# Designing a nanobody against a DUF4219 domain-containing protein

The target is a DUF4219 domain-containing protein from *Puccinia striiformis*.

Target sequence: MADYEAQTGKTNIPLLMETNFLQWSLRMLAYLRHLALSKYVLEPPLLGLAGAAAAAVATKHAEVVHILMNHIHETVFKTVVTPDIAEDPHAIWESIQSRFASASVNNKGRVWLRFM

Starting nanobody, numbered sequentially rather than by an antibody scheme: QVQLQESGGGLVQAGGSLRLSCAASGSISSINSMGWYRQAPGKQRELVAAISSSGITIYANSVKGRFTISRDNAANTVYLQMNSLKPEDTAVYYCNVNIYGPGDTVEYYWGQGTQVTVSS

This is the structural model for those sequences.
Amino acid sequence: MADYEAQTGKTNIPLLMETNFLQWSLRMLAYLRHLALSKYVLEPPLLGLAGAAAAAVATKHAEVVHILMNHIHETVFKTVVTPDIAEDPHAIWESIQSRFASASVNNKGRVWLRFM
Amino acid sequence: QVQLQESGGGLVQAGGSLRLSCAASGSISSINSMGWYRQAPGKQRELVAAISSSGITIYANSVKGRFTISRDNAANTVYLQMNSLKPEDTAVYYCNVNIYGPGDTVEYYWGQGTQVTVSS
């Protein structure tokens, strides 16, 4: 990851479109795991933090939201992110899952992935 | 090829203001998000603010209420208005621009950085 912080490049994560949710989800999670950021989308925000600890977590939340923003096509982004959740990467992640898991349920066999 | 032109950095006293600009030019198909990161000496680069093509903004907690990000989509330009500057805001500020690439790829571009120094 350090190789990309100050350099122009590409990621191997496609833009999230209506047709590529599973590929996008797997590659996005792998990317976030590589950065040690996956917990911020997989787990609800910790409550009761104060001071420097709260500020550090807020910084990580903003970073994760920007990574997500960069990999979601505008036409999808408008349907899954609203100003009220724009600072909560877990809420955004759940909104994305809900948006596409409903489509997956309609296409059979995908509901069980939400309970694993 | 995409080129980023940053401007607006400099030295300012605490409590003062600066406005950063970053204009993207070249072979640009469509810009997705634009934003600003900063890196202070001895620290890791961190997000300051970002704005989506539809205008959704995010801010680092440390700059909320003091910094405002905006963009001019027609000019492919992002701005960062920085008010009530503190010595803790001293850093190199980097423009970040994300563009839709061929085949649903994401291409990202970084500026060379502009120094902001806030004296007490």

All structures and effects on binding here are computed, not measured.

## CDR3 and the neighbouring loops

Step 1 combines S54L, Y100Q and V106Y, which are predicted to be strongly detrimental to binding. The binder's Tyr100 lies against target Leu15 and His73 and hydrogen-bonds to the Glu74 backbone, whereas glutamine keeps only Leu15. Binder Tyr106 adds contact with target Asn70 and binder Leu54 with target Glu74, but the backbone hydrogen bond from binder Asp104 to target Leu15 disappears. CDR3 may be seated less well, though no single mutation can be blamed.

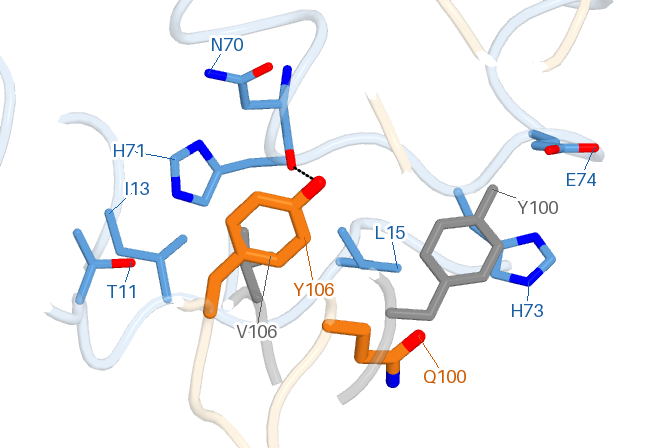
V106Y and Y100Q near target Thr11, Leu15, Asn70 and His73, with old side chains gray, new ones orange and target residues blue. Here and below, any dashes link polar atoms that lie close in one sampled model; the text counts only contacts that most of the models share.

Bearing S33P, A50V and I51W in step 2, the binder is predicted to bind far less strongly. No reliable complex emerges. Binder Ser33 normally hydrogen-bonds to target Asn70, Ala50 sits against target His66, and Ile51 only grazes target Met69. Losing the hydroxyl, stiffening CDR1 or adding bulk could each contribute.

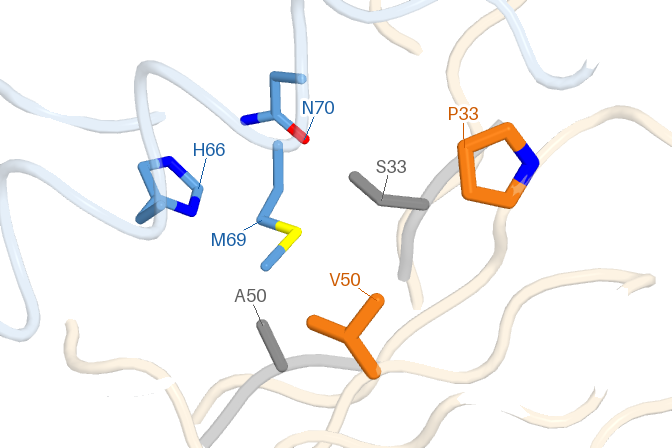
S33P and A50V beside target His66, Met69 and Asn70.

With S54A and Y108F in step 3, the binder plausibly binds worse in the model. Binder position 54 is marginal as either serine or alanine. Binder Tyr108 spreads across target Tyr4 and Thr8 through Thr11, while phenylalanine keeps the backbone hydrogen bond to Gly9 but loses the Tyr4 and Thr11 packing. That smaller footprint is a possible cause.

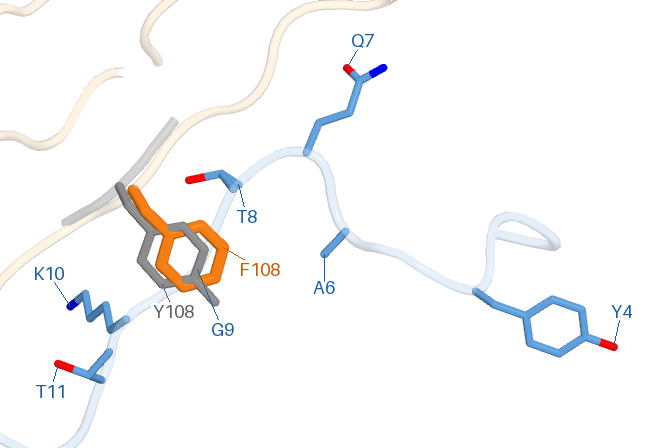
Y108F along target Tyr4 and Thr8 through Thr11.

Step 4 brings I56V, Y100F and Y108D, predicted together to reduce affinity sharply. The model cannot place this binder with confidence. The mutations shorten the binder's Ile56, which rests on target Phe77 and Pro83, remove its Tyr100 hydroxyl, and replace its broad Tyr108 ring with a short acid, so several contacts are at risk at once.

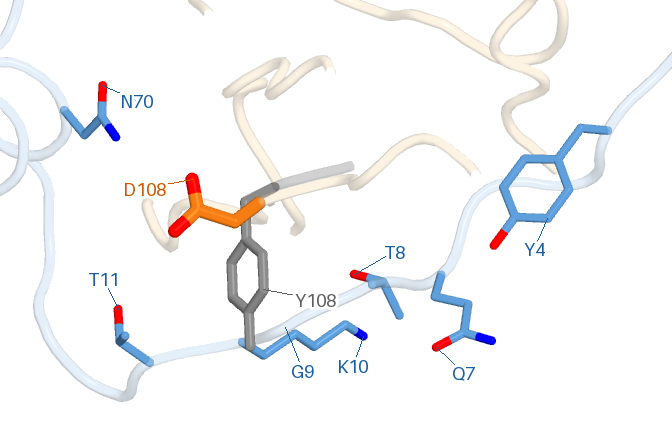
Y108D near target Tyr4, Gly9, Thr11 and Asn70.

One would expect Y108P, alone in step 5, to bind far more weakly than the working design, which is still the starting sequence. No dependable binding mode is found. Proline has neither tyrosine's ring nor a backbone NH, so it probably disrupts both packing and backbone pairing around target Gly9.

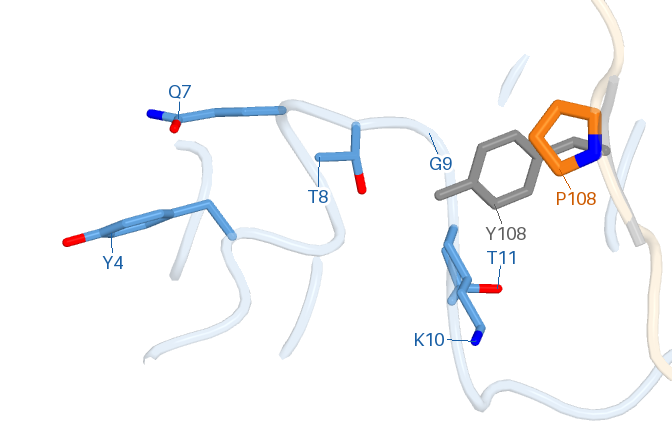
Y108P beside target Thr8, Gly9, Lys10 and Thr11.

## CDR2, CDR3 and the target's Met69 helix

Under S52F in step 6, predicted affinity goes up. Binder Ser52 touches target Met69 and Phe77, while Phe52 packs against Met69 and Asn70. Binder Ser54 also gains contact with target Phe77, although binder Ser33 and Ala50 lose some packing. The ring likely covers this partly hydrophobic surface better than serine can. S52F enters the working design.

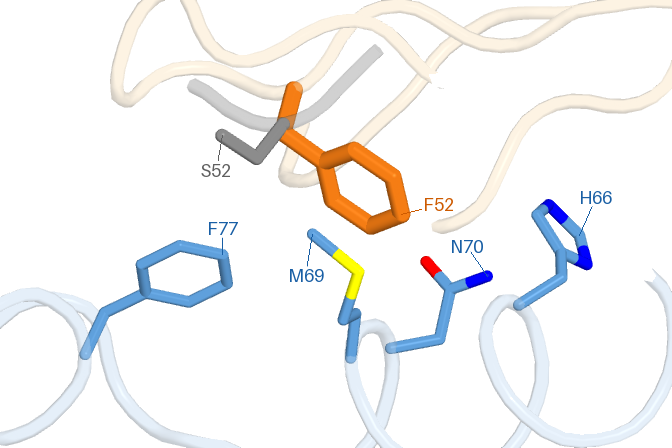
S52F among target His66, Met69, Asn70 and Phe77.

As far as predicted binding goes, step 7's E107W is about neutral. Binder Glu107 already rests on target Lys10, and tryptophan adds Gly9, while binder Tyr100 loses its contacts with target Glu74. The glutamate's charge seems dispensable, but the ring brings no net gain and is not kept.

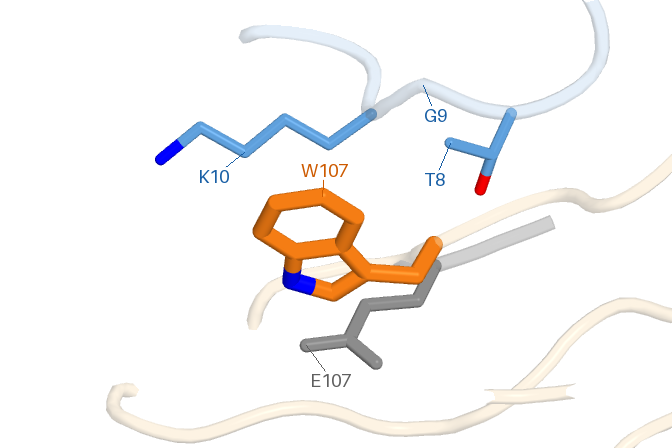
E107W next to target Thr8, Gly9 and Lys10.

Carrying F52E and Y109L in step 8, the binder is expected to bind much less strongly. Its placement becomes uncertain. Putting a charge where the binder's Phe52 covers target Met69 is probably costly, but replacing its Tyr109, which packs against target Thr8, may matter too.

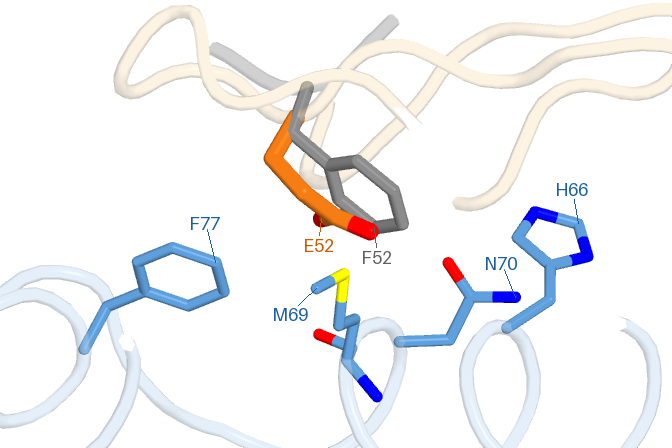
F52E facing target His66, Met69, Asn70 and Phe77.

With S33L, A50V and I58V in step 9, the modelled binder plausibly binds worse. It shifts on the target. Binder Leu33 lacks serine's hydrogen bond to target Asn70, and Val50 makes no lasting contact. Binder Val58 meets target Phe77 instead of the Val65, His66 and Met69 patch that isoleucine covers, and framework Leu47 leaves target Ala62 and His66. This helix seems sensitive to the shape of the side chains facing it.

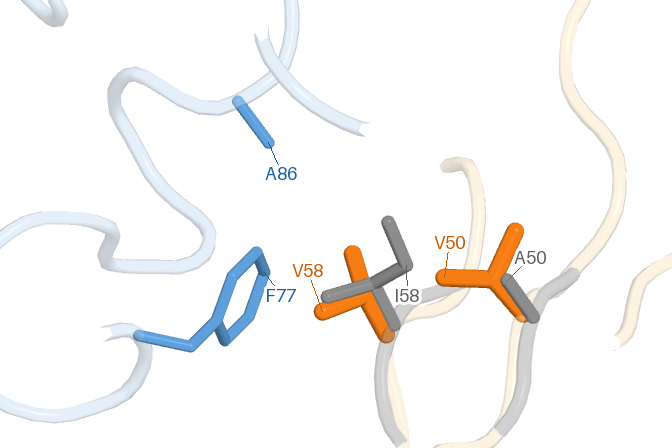
I58V and A50V with target Phe77 and Ala86, the old binder overlaid on the new pose.

## The target's N-terminal loop and Asn70

Step 10 pairs V106T with Y108R, a change predicted to enhance affinity. Binder Arg108 trades tyrosine's broad packing for a salt bridge to target Glu5 and a hydrogen bond to its backbone. Binder Thr106 gives up valine's packing on target Leu15 and His71. Both positions keep their backbone hydrogen bonds, 106 to target Thr11 and 108 to Gly9. The charge pair is an appealing explanation, but neither mutation is tested alone. Both join the working design.

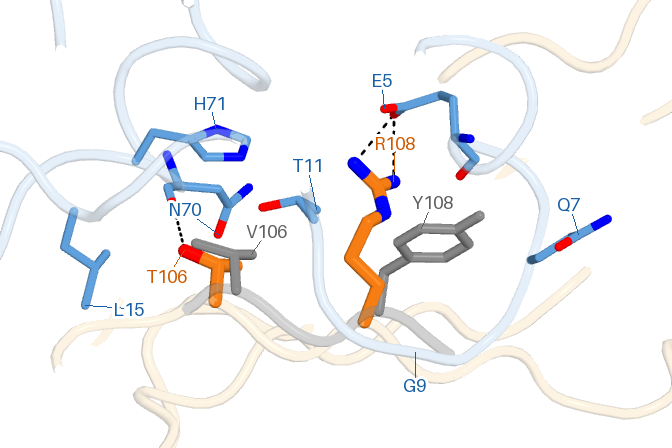
Y108R and V106T near target Glu5, Gly9, Thr11 and His71.

One would expect step 11's S33G variant to bind about as tightly as the working design. Binder Gly33 still hydrogen-bonds to target Asn70, now through its backbone, so the hydroxyl appears replaceable. Serine stays.

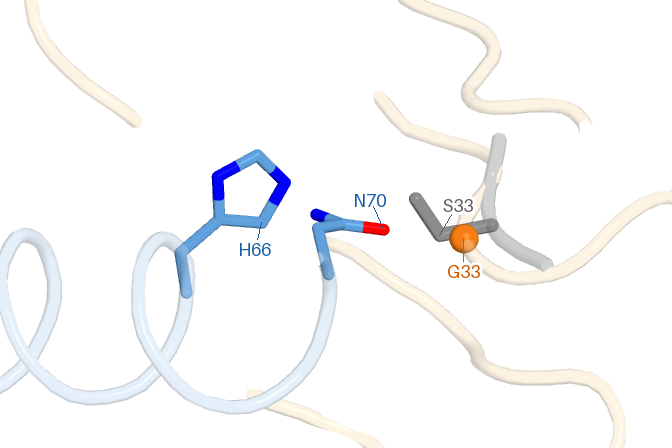
S33G beside target His66 and Asn70.

Under D104G in step 12, predicted affinity holds roughly steady. The binder loses Asp104's packing against target Met17 but keeps the backbone hydrogen bond to target Leu15, suggesting that the side chain contributes little. The mutation is not carried forward.

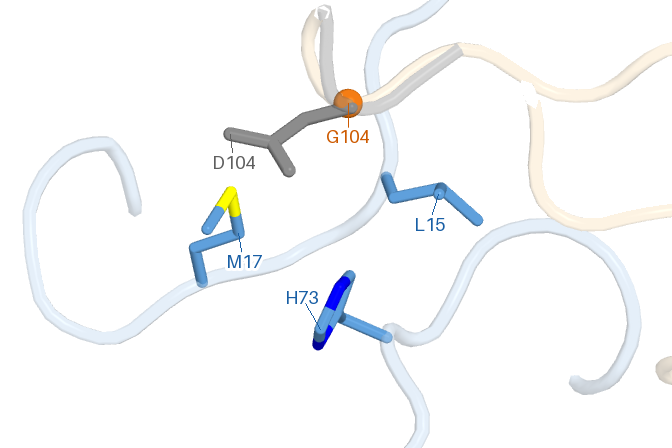
D104G near target Leu15, Met17 and His73.

Step 13 tries S33R, which is predicted to be severely detrimental. No trustworthy complex forms in the model. Since serine and glycine both work at this binder position, arginine is probably too large for the space beside target Asn70, and its charge may add to the problem.

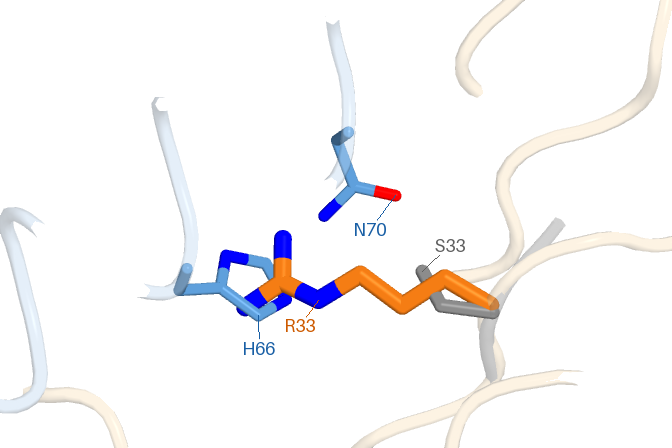
S33R near target His66 and Asn70, the variant overlaid on the earlier design's pose.

Bearing S33L, D104G and R108D in step 14, the binder is predicted to bind far less strongly. It settles in a different position. Binder Leu33 touches target Met69 but lacks the Asn70 hydrogen bond, and Gly104 no longer pairs with target Leu15. Binder Asp108 loses the salt bridge to target Glu5, which would repel it, and hydrogen-bonds to His66 and Asn70 instead. D104G is neutral alone, so suspicion falls on the other two mutations.

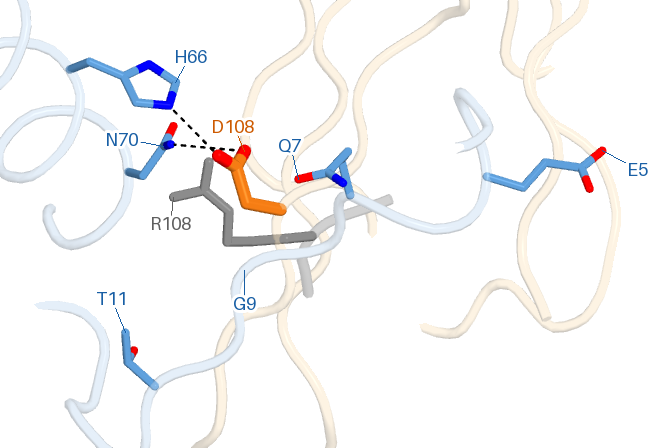
R108D with target Glu5, Gly9, His66 and Asn70.

## The Leu15 patch and the interface edges

With N32L, Y100E and R108W in step 15, the binder plausibly binds better in the model. Binder Leu32 exchanges asparagine's hydrogen bond to the target Met69 backbone for hydrophobic contact with Leu15. Binder Glu100 keeps target Leu15 but loses His73 and Glu74. Binder Trp108 forfeits the salt bridge, yet covers target Glu5 and Thr8 through Thr11, adds a hydrogen bond to the Gln7 backbone and stays paired with Gly9.

The added packing may outweigh the losses, though the credit cannot be divided. Since position 100 loses similar contacts in step 1, that loss alone probably does not explain the earlier drop. All three mutations enter the working design.

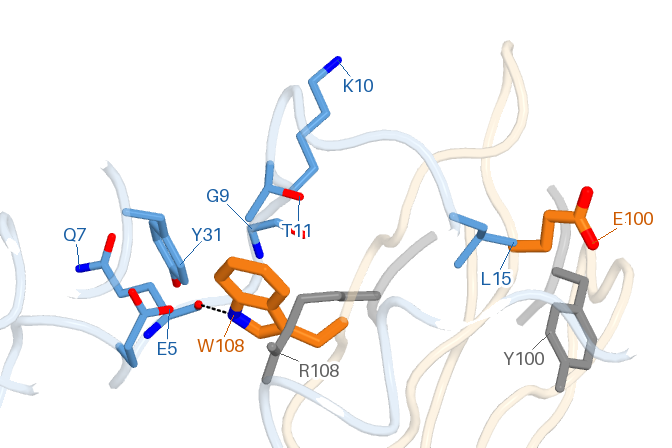
R108W and Y100E near target Glu5, Gln7, Gly9, Thr11 and Leu15.

Step 16 combines S33Y and Y59W, predicted to reduce affinity greatly. The model finds no convincing arrangement. Binder Tyr59 only brushes target Glu87, so crowding at binder position 33 is the likelier cause, although the tryptophan is not tested separately.

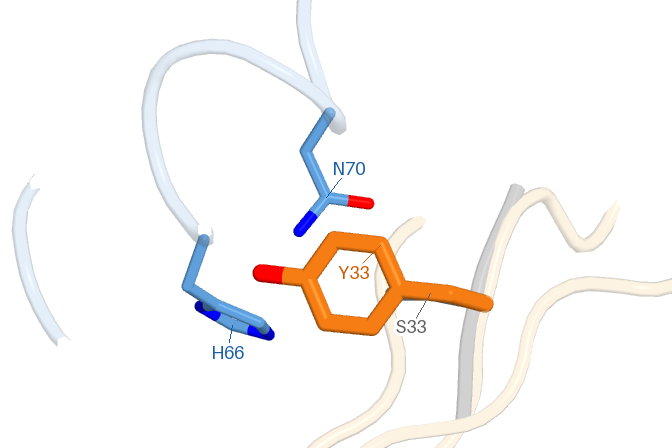
S33Y beside target His66 and Asn70, the variant overlaid on the earlier design's pose.

One would expect S54T, in step 17, to bind about as tightly as the working design. Binder Thr54 keeps serine's packing against target Phe77 and Lys78 and adds a backbone hydrogen bond to Lys78, while binder Ile56 trades target Val81 and Thr82 for Pro83. The changes appear to balance, and serine stays.

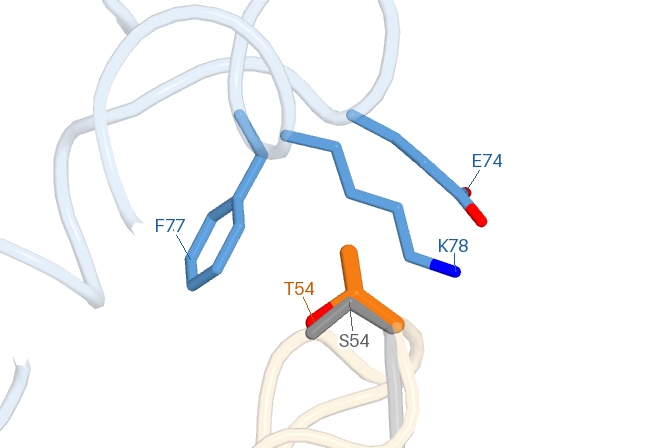
S54T next to target Glu74, Phe77 and Lys78.

## The whole interface

The best design is the one from step 15, carrying N32L, S52F, Y100E, V106T and Y108W relative to the start. It is predicted to bind far better than the starting nanobody, with a confidently modelled interface.

Final sequence: QVQLQESGGGLVQAGGSLRLSCAASGSISSILSMGWYRQAPGKQRELVAAIFSSGITIYANSVKGRFTISRDNAANTVYLQMNSLKPEDTAVYYCNVNIEGPGDTTEWYWGQGTQVTVSS

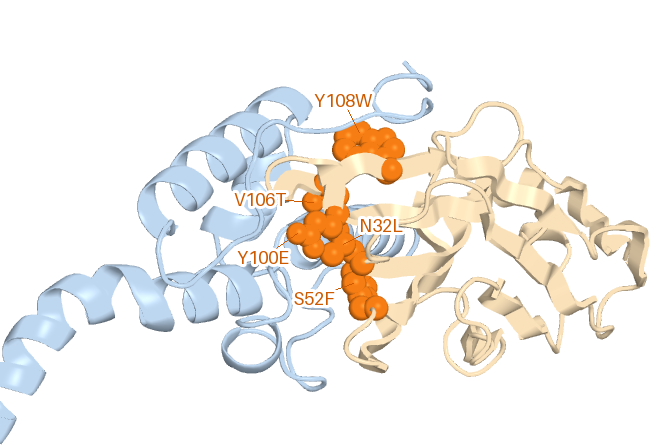
The final complex, with the target pale blue, the binder pale orange and side chains that differ from the start as orange spheres.

The predictions favor hydrophobic cover over the target's Val65, His66, Met69 and Phe77, supplied by binder Phe52, Ile56 and Ile58. Phe52 is the only gain traced to a single mutation. The binder's framework also takes part, though these positions are never varied: Tyr37 and Leu47 meet target His66, Lys64 forms a salt bridge with Glu87, and Trp110 lies along Glu5 through Gln7.

They also favor a CDR3 backbone that pairs with the target's N-terminal loop, binder 104 with Leu15, 106 with Thr11 and 108 with Gly9. Position 108 does best with a large side chain able to hydrogen-bond, such as tryptophan or arginine. Binder Leu32 and Glu100 against target Leu15, and Thr106 against Asn70 and His71, belong to favorable combinations, but their separate value is unknown. Binder positions 54, 104 and 107 tolerate the single substitutions tried.

Finally, the predictions favor keeping binder position 33 small, as serine or glycine, beside target Asn70. They argue against bulk there and proline at 108 and, less directly, against an acid at 52 or 108.